# Design review of an antibody Fv against a bacterial nucleotidyl transferase domain protein

The starting design was an antibody Fv seated against a lysine-rich helix and a neighbouring strand of its target, a bacterial polymerase nucleotidyl transferase domain-containing protein.

Target sequence: MDRKKIDRIIKIYLKDLSKKIKVDKAILFGSAVSGRVSSDSDIDLLILSAAFTKMSSSERFDLLYSSRQSDETQMTPMDIFGLTLQEFGQASSLTIAGEIKETGREVYFS

Starting design: VH: QVQLVQSGAEVKKPGASVKVSCKAFGYTFTNHDIHWVRQAPGQGLEWVGWIDPKNGVTNYAQKFQGRVTMTRDTSISTAYMELSRLRSDDTAVYYCARELVYLDAFDIWGQGTMVTVSS VL: DIQMTQSPSSVSASVGDRVTIACRASESFLNYANWYQQRPGKAPQLLIYADDELASGVPSRFSGSGSGTDFTLTINSLQPEDFATYYCQQDGVIRFTFGGGTKLEIK

In silico complex, binder last:
């Protein structure tokens, strides 16, 4: 998938998500950044939001995946994770969040 | 034919409010966000905010937060922008524009509504 | 908030000239530029979207490009109808910003 198409799908997704919560930051990682197939998804996103403070992992998953409201976002394989800025800042370098800190590409600030 | 048609020019005094309408023709109104953009005489374009006509969700530029209200009536395919506590530097042409679903570009613009704020 | 700095603010040119207008975003993330043409007394019209895609009906003498935070609009072989004001717009995902505009005048 070319970068312009990836960026377009991310923009559609983030605008739809922004209609439900305030998005503080979004970080693209995984195969879309490296250009290698390393998972089942074409797009791997970490969403940072203070709104997640009050949400369980289950609630975050439901919110994040139900925010795929267009055909483009529903038809594109996506892995989407949600953390607060505090949780992300405190994450171990041995976790997926640690990998994202080192190799992720920031694609949105509020 | 796809078009946006806006209400006519308004003359207001400082402290008043103005409500501009924007009626959509030739497309499914609820499929596209509507943006409002203003242009003071001799000046550039300034983004005011958007409304999602499907659910009424809005996002406003920080400069206008607390003074602007965007609404819509889906039964008549019409978006509205209301600006309150008007002052002389709110004198501008106010445009509505349709956002393309994929591209965040504005492909169809209304003709503009001149709002003049003078003592 | 992303800021869009557009230059020059005005340019004077002759029919047949090649003109390049620049726009710079304050941030480099998901940045694509859209370009609008505005003739005096008229609403803006979409010219180019996603850096380099021509809107319907736009002549091929218009082209756009983008790299990181830097975006350009080029008009090859200016025609009389091209004397107008040009605006870049950062698509902003959630919030949107226009450049200050470039007025293209006949020399």
């Amino acid at each position: 998938m070319d970068r312009k198409k990836i960026d377009r799908i991310i923009k559609i997704y983030l605008k739809d998500l922004s209609k439900k919560i305030k998005v503080d930051k979004a970080i693209l990682f995984g195969s879309a950044v490296s250009g290698r197939v390393s998972s089942d998804s074409d797009i791997d996103l970490l969403i940072l939001s203070a709104a997640f403070t009050k949400m369980s992992s289950s609630e975050r998953f439901d919110l994040l995946y139900s925010s795929r409201q267009s055909d483009e976002t529903q038809m594109t394989p996506m892995d989407i994770f949600g953390l607060t800025l505090q949780e992300f800042g405190q994450a171990s370098s041995l976790t997926i969040a640690g990998e994202i800190k080192e190799t992720g590409r920031e694609v949105y600030f509020s | 034919q796809v078009q946006l048609v806006q209400s006519g020019a308004e003359v207001k005094k400082p402290g008043a409010s103005v409500k501009v309408s924007c009626k959509a023709f030739g497309y499914t109104f609820t499929n596209h966000d509507i943006h409002w953009v203003r242009q003071a005489p001799g000046q550039g374009l300034e983004w005011v905010g958007w409304i999602d006509p499907k659910n009424g969700v809005t996002n406003y530029a920080q400069k206008f937060q607390g003074r602007v209200t965007m609404t819509r009536d889906t039964s008549i395919s019409t978006a509205y922008m209301e600006l309150s506590r008007l002052r002389s530097d709110d004198t501008a042409v106010y445009y509505c524009a349709r956002e393309l679903v994929y591209l965040d570009a504005f492909d169809i613009w209304g003709q503009g509504t001149m709002v003049t704020v003078s003592s | 908030d992303i800021q869009m700095t557009q230059s020059p603010s005005s340019v004077s040119a002759s029919v047949g000239d090649r003109v390049t207008i620049a726009c710079r975003a304050s941030e480099s993330f998901l940045n694509y530029a859209n370009w609008y043409q505005q003739r005096p007394g008229k609403a803006p019209q979409l010219l180019i979207y996603a850096d380099d895609e021509l809107a319907s009906g736009v002549p091929s003498r218009f082209s756009g490009s983008g790299s990181g935070t830097d975006f350009t609009l080029t008009i090859n072989s200016l025609q009389p109808e091209d004397f107008a004001t040009y605006y870049c717009q950062q698509d902003g995902v959630i919030r949107f910003t226009f450049g200050g505009g470039t007025k293209l005048e006949i020399k």

Every structure and every verdict on binding came from computation, not measurement. Numbering is sequential along each chain rather than by an antibody scheme. Binder residues carry VH or VL, and unprefixed residues are the target's.

Acidic side chains lined the helix. VH Asp33, VH Asp52 and VH Glu99 shared Lys15 and Lys19 between them, VL Asp91 paired with Lys11, and VL Asp52 and VL Glu53 met Lys4. Hydrophobic residues from CDR-L1 and CDR-L3 covered the strand at Val107, Tyr108 and Phe109. Each step was made on, and compared with, the best design so far, called the reference.

1. VH Asp52→Pro replaced a CDR-H2 residue that lay against Lys19 and formed a salt bridge with it. Under this mutation, predicted affinity went down, and the start remained the reference. Proline still touched Lys19 but could not pair with its charge. The lost bridge was the likely cost, though proline may also have strained the loop, and several contacts shifted elsewhere.

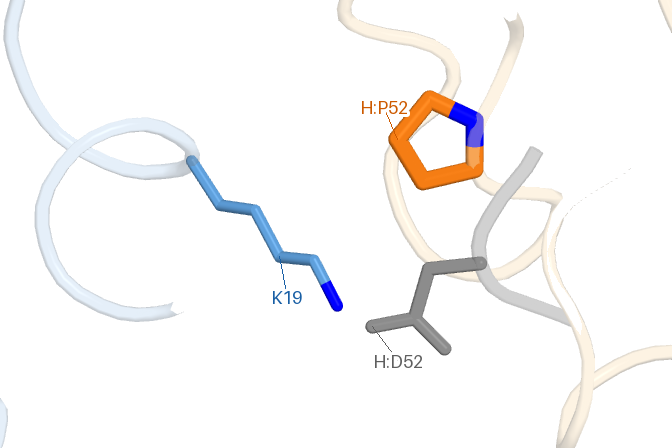
VH Asp52→Pro beside Lys19, with the old side chain gray, the new one orange and the target residue blue. Each close-up shows one of several predicted models, with close polar atoms joined by dashes; the discussion ignores those that don't recur across predictions.

2. VL Asp91→Glu lengthened the CDR-L3 acid paired with Lys11. It did not appreciably change predicted binding and was not kept. Glutamate preserved the salt bridge and added a backbone hydrogen bond to Lys11, while VH Tyr102 lost touch with Glu72. The two acids appeared to do much the same job.

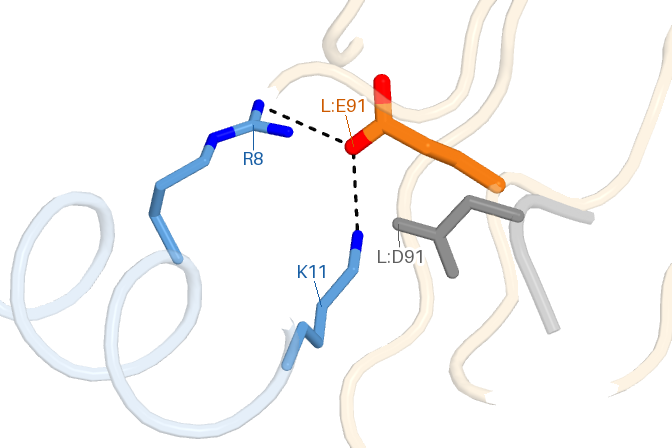
VL Asp91→Glu with target Arg8 and Lys11.

3. VL Asp52→Lys reversed the charge of a CDR-L2 residue bridged to Lys4. Modelled engagement of the target waned, so the aspartate stayed. The new lysine sat close to Lys4, and VL Ala50 lost its backbone hydrogen bond to that residue. Repulsion between the two positive charges was the probable cause.

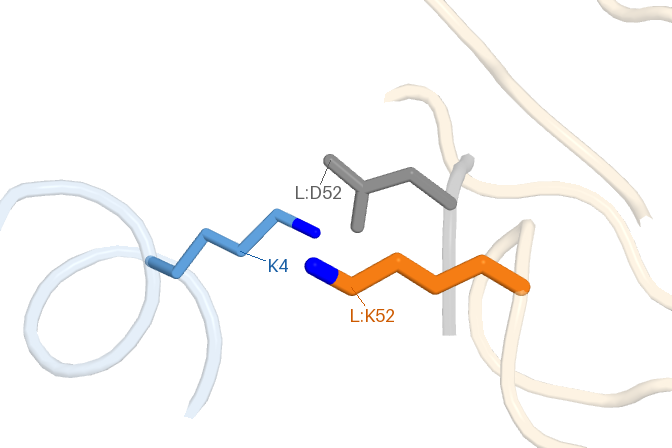
VL Asp52→Lys with target Lys4.

4. VH Leu103→Asp and VL Tyr32→Phe were made together. The CDR-H3 leucine had only grazed Arg8, while the CDR-L1 tyrosine rested on Lys4 and Asp7 and hydrogen-bonded to the latter. The pair was a gain for predicted binding and became the reference. The aspartate formed a salt bridge with Arg8, and the phenylalanine, lacking the hydroxyl for that hydrogen bond, lay across Lys4, Asp7, Arg8 and Lys11. The charge pair, the broader ring contact or both could have been responsible.

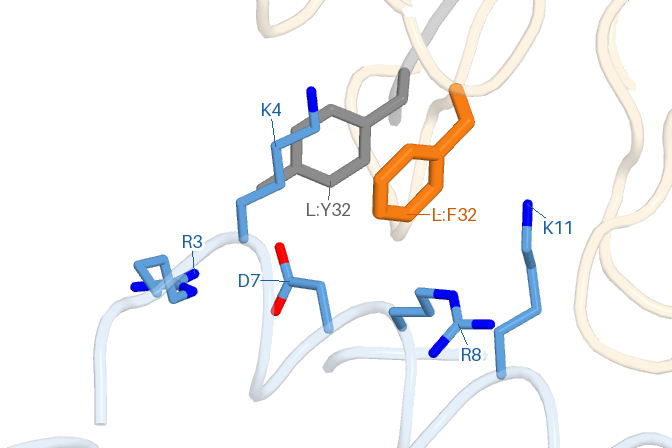
VL Tyr32→Phe with target Arg3, Lys4, Asp7, Arg8 and Lys11.

5. VL Leu30→Gln came with VL Ala50→Tyr. The leucine had nestled among Asp7, Ile10, Lys11 and Val107, and the CDR-L2 alanine made a backbone hydrogen bond to Lys4. With both mutations made, the Fv was expected to bind about equally well, and neither was retained. Glutamine kept Ile10 and Val107, with a backbone hydrogen bond to Lys11. Tyrosine added packing against Lys4 and Arg8 and a hydrogen bond to the Lys4 backbone. Gains at one site may have offset thinner packing at the other.

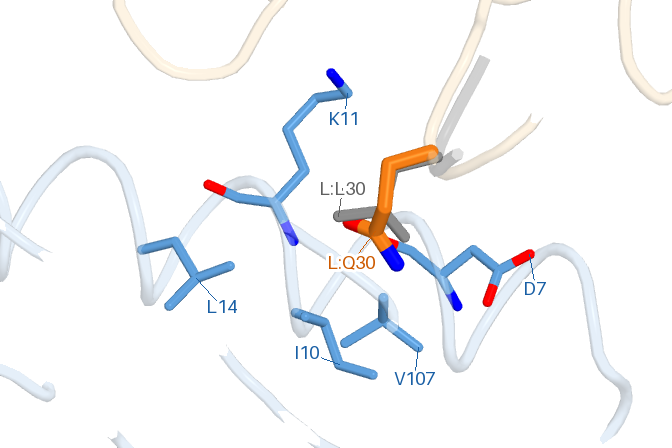
VL Leu30→Gln with target Asp7, Ile10, Lys11, Leu14 and Val107.

6. VL Phe32→Val removed the ring spanning Lys4, Asp7, Arg8 and Lys11. Relative to the reference, the computed interaction was neither stronger nor weaker, and phenylalanine stayed. Valine only brushed Lys11, which suggested that the ring contributed less than its spread of contacts implied.

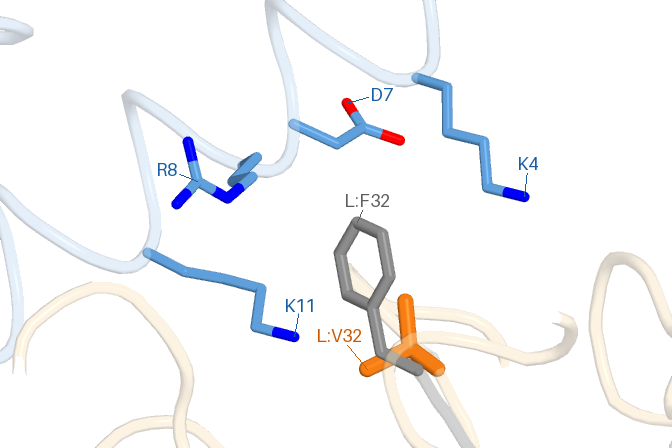
VL Phe32→Val with target Lys4, Asp7, Arg8 and Lys11.

7. VL Ala50→Glu put an acid where the only contact had been a backbone hydrogen bond to Lys4. Predicted affinity held steady, leaving the reference unchanged. Glutamate kept that bond and reached Arg8 to form a salt bridge. Since Arg8 already had VH Asp103, a further partner perhaps had little to add.

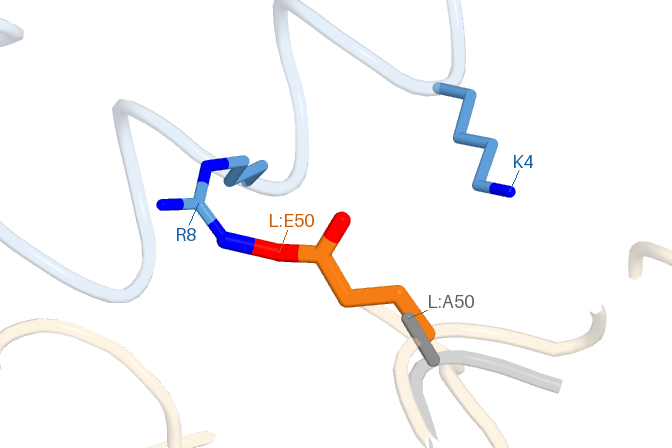
VL Ala50→Glu with target Lys4 and Arg8.

8. VL Phe96→Gln put a polar side chain in place of a CDR-L3 ring that scarcely reached Lys15. It made no clear difference to modelled binding and was set aside. Glutamine found no lasting target contact, and VL Phe29 slipped off Glu106. The mutated position seemed marginal to the interface.

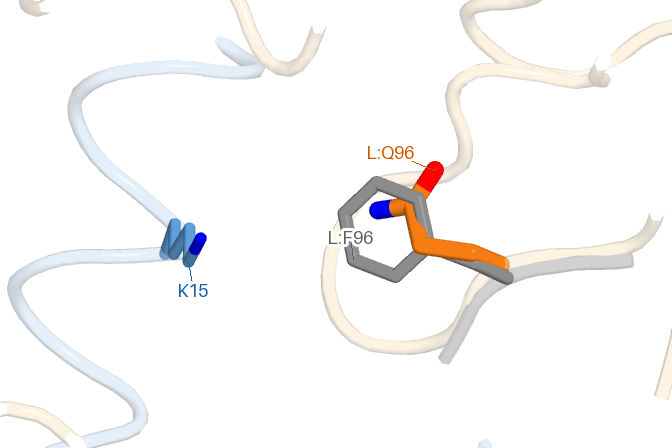
VL Phe96→Gln with target Lys15.

9. VL Phe96→Leu swapped the same ring, with its faint Lys15 contact, for a smaller hydrophobe. Predicted engagement persisted essentially unchanged, as did the reference. Leucine had no consistent contact with the target, and VH Asp104 switched its salt bridge from Lys11 to Lys15. Aromatic, aliphatic and polar residues all appeared acceptable here.

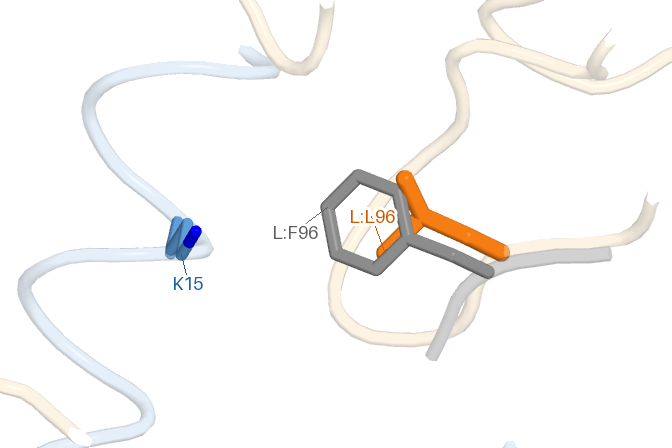
VL Phe96→Leu with target Lys15.

10. VH Asp103→Tyr and VL Asp52→Gln neutralized the acids paired with Arg8 and Lys4, respectively. Together they were a non-event for predicted binding and were not carried forward. Tyrosine leaned on Arg8, while glutamine made no stable contact. VL Asp91 picked up a salt bridge to Arg8 and VL Asn31 a backbone hydrogen bond to Lys4, so neighbours may have compensated.

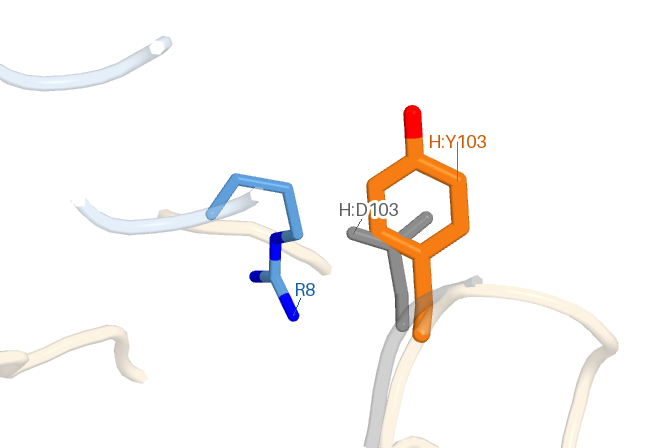
VH Asp103→Tyr with target Arg8.

11. VL Asp52→Trp exchanged the acid bridged to Lys4 for a bulky ring. With this mutation, the Fv was predicted to bind about as well as before, and the reference stood. Tryptophan only skimmed Lys4, and the backbone hydrogen bond to that lysine passed from VL Ala50 to VL Asn31. Read with steps 3 and 10, this suggested that avoiding a positive charge here mattered more than keeping the bridge.

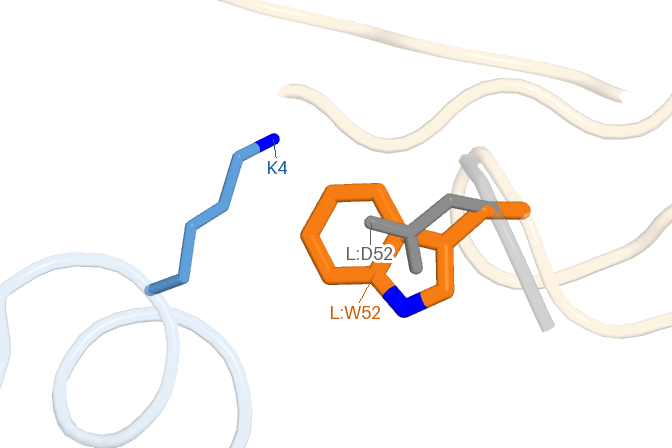
VL Asp52→Trp with target Lys4.

12. VL Ile94→Tyr enlarged a CDR-L3 residue resting on Ser18 and Tyr108. The modelled interaction was weaker than in the reference, so isoleucine was retained. Tyrosine touched the same residues, and its own contacts did not explain the result. Elsewhere VH Tyr102 left Ile12 and VL Phe29 left Glu106 as other contacts formed, hinting that the larger ring altered how the Fv sat.

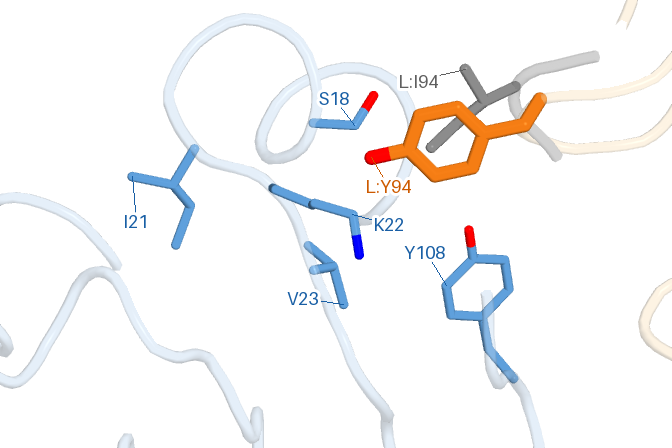
VL Ile94→Tyr with target Ser18, Ile21, Lys22, Val23 and Tyr108.

13. VL Phe29→Leu changed a CDR-L1 residue then lying along Glu106, Val107 and Tyr108. Under this mutation, predicted affinity rose, and the variant became the reference. Leucine settled against Val107 and Phe109, although packing elsewhere on Lys11, Ile12 and Ser18 was lost. The smaller, more flexible hydrophobe may have fitted the strand better, but the contacts alone did not establish that.

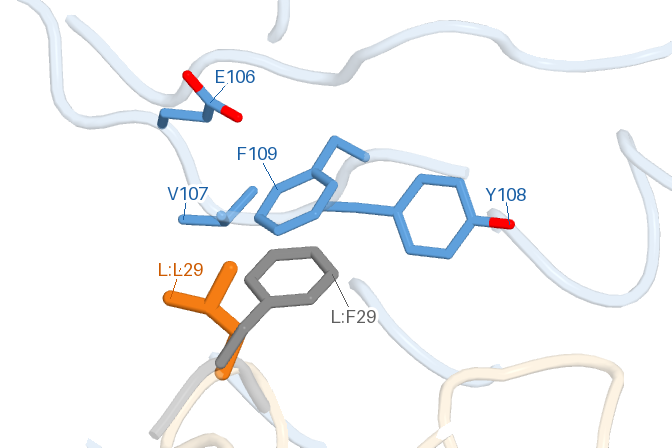
VL Phe29→Leu with target Glu106, Val107, Tyr108 and Phe109.

14. VL Asp91→Gly removed a side chain that both touched Lys11 and paired with its charge. This helped predicted binding, and the glycine joined the reference. Its backbone hydrogen-bonded to Lys11, which still had a salt bridge from VH Asp104. Glycine possibly gave the lysine room and avoided the cost of burying a redundant carboxylate, as neither aspartate nor glutamate could.

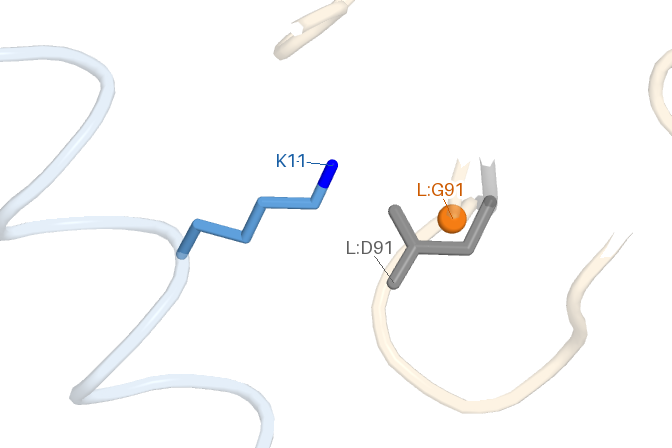
VL Asp91→Gly with target Lys11.

15. VH Asp103→Leu restored the starting residue in place of the acid bridged to Arg8, while VL Leu29→Ile reshaped the side chain on Val107 and Phe109. Computed engagement weakened, and both mutations were dropped. VH Leu103 touched Arg8 without a charge pair, and VL Ile29 reached only Val107. Either loss could have mattered, and this step did not separate them.

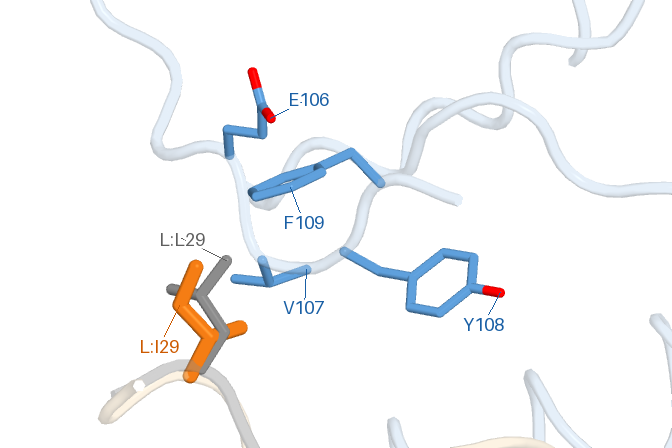
VL Leu29→Ile with target Glu106, Val107, Tyr108 and Phe109.

16. VH Trp50→Arg was combined with VH Asp104→Thr. The CDR-H2 tryptophan had supported Lys15 and Lys19, and the CDR-H3 aspartate had paired with Lys11. The combination was a large loss for predicted binding and was discarded. Arginine put a positive charge near Lys19, and threonine offered Lys11 packing and a hydrogen bond but no charge. VL Leu30 also lost its backbone hydrogen bond to Lys11. Repulsion, lost aromatic packing and the missing bridge were all plausible contributors, in unknown proportions.

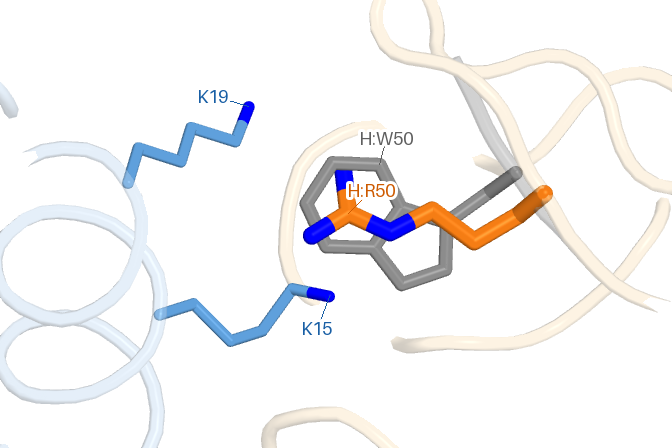
VH Trp50→Arg with target Lys15 and Lys19.

17. VH Tyr102→Ser accompanied VL Phe32→Tyr. The CDR-H3 tyrosine had contacted Ile12, Ser70 and Glu72, with a backbone hydrogen bond to Arg8, and the phenylalanine had covered Lys4, Asp7, Arg8 and Lys11. The predicted interaction was about as strong as in the reference, which stayed in place. Serine made only glancing contacts, while VL Tyr32 kept to Lys4 and Asp7 and regained its hydrogen bond to Asp7. The effects may have cancelled, or both may have been small.

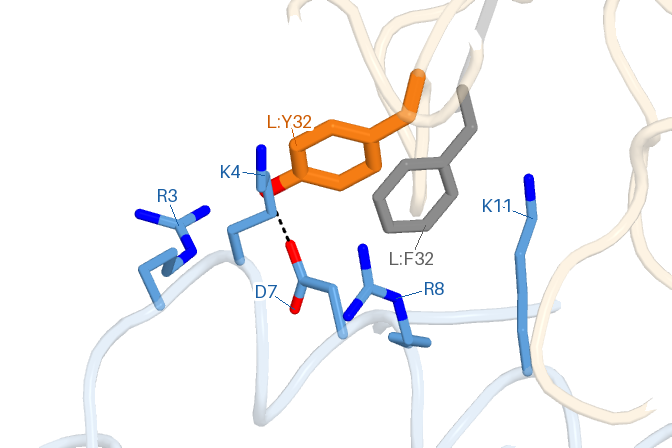
VL Phe32→Tyr with target Arg3, Lys4, Asp7, Arg8 and Lys11.

The best design overall was the reference from step 14, carrying VH Leu103→Asp, VL Phe29→Leu, VL Tyr32→Phe and VL Asp91→Gly. It ranked far above the start in predicted binding, and its interface was modelled with confidence.

Final design: VH: QVQLVQSGAEVKKPGASVKVSCKAFGYTFTNHDIHWVRQAPGQGLEWVGWIDPKNGVTNYAQKFQGRVTMTRDTSISTAYMELSRLRSDDTAVYYCARELVYDDAFDIWGQGTMVTVSS VL: DIQMTQSPSSVSASVGDRVTIACRASESLLNFANWYQQRPGKAPQLLIYADDELASGVPSRFSGSGSGTDFTLTINSLQPEDFATYYCQQGGVIRFTFGGGTKLEIK

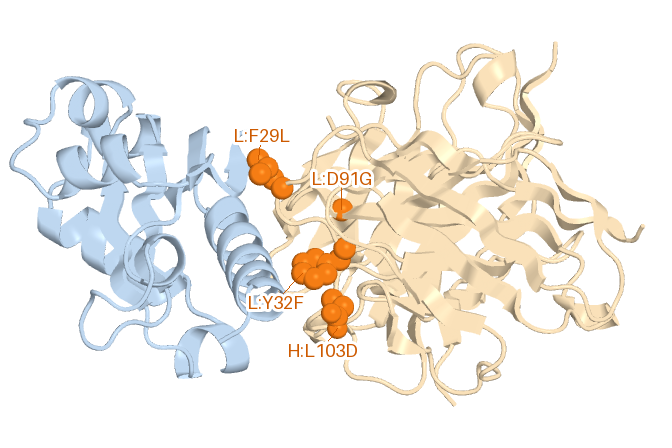
The final complex, with the target pale blue, the binder pale orange and side chains that differ from the start as orange spheres.

Against this target, the predictions favored acidic partners for the basic helix: VH Asp33 and VH Glu99 at Lys15, VH Asp33 and VH Asp52 at Lys19, VH Asp104 at Lys11 and VH Asp103 at Arg8. The aromatic face of VH Trp50 lay against Lys15 and Lys19. Of these, only VH Asp52 was mutated alone, so the case for the others rested on contacts or paired mutations.

In VL, the predictions favored medium-sized hydrophobes toward the strand, with leucine over phenylalanine at position 29 and isoleucine over tyrosine at 94. VL Leu30 and VL Val93 supplied further packing around Ile10, Leu14 and Tyr108. Beside Lys11, glycine at VL 91 was preferred to another acid. VL 32, 50 and 96 tolerated the alternatives tried, and VL 52 accepted neutral residues.

The predictions argued against positive charge near Lys4, against proline at VH 52 and, most strongly, against arginine at VH 50 combined with threonine at VH 104. They favored supplying acidic partners along the helix without assuming that every extra salt bridge would help.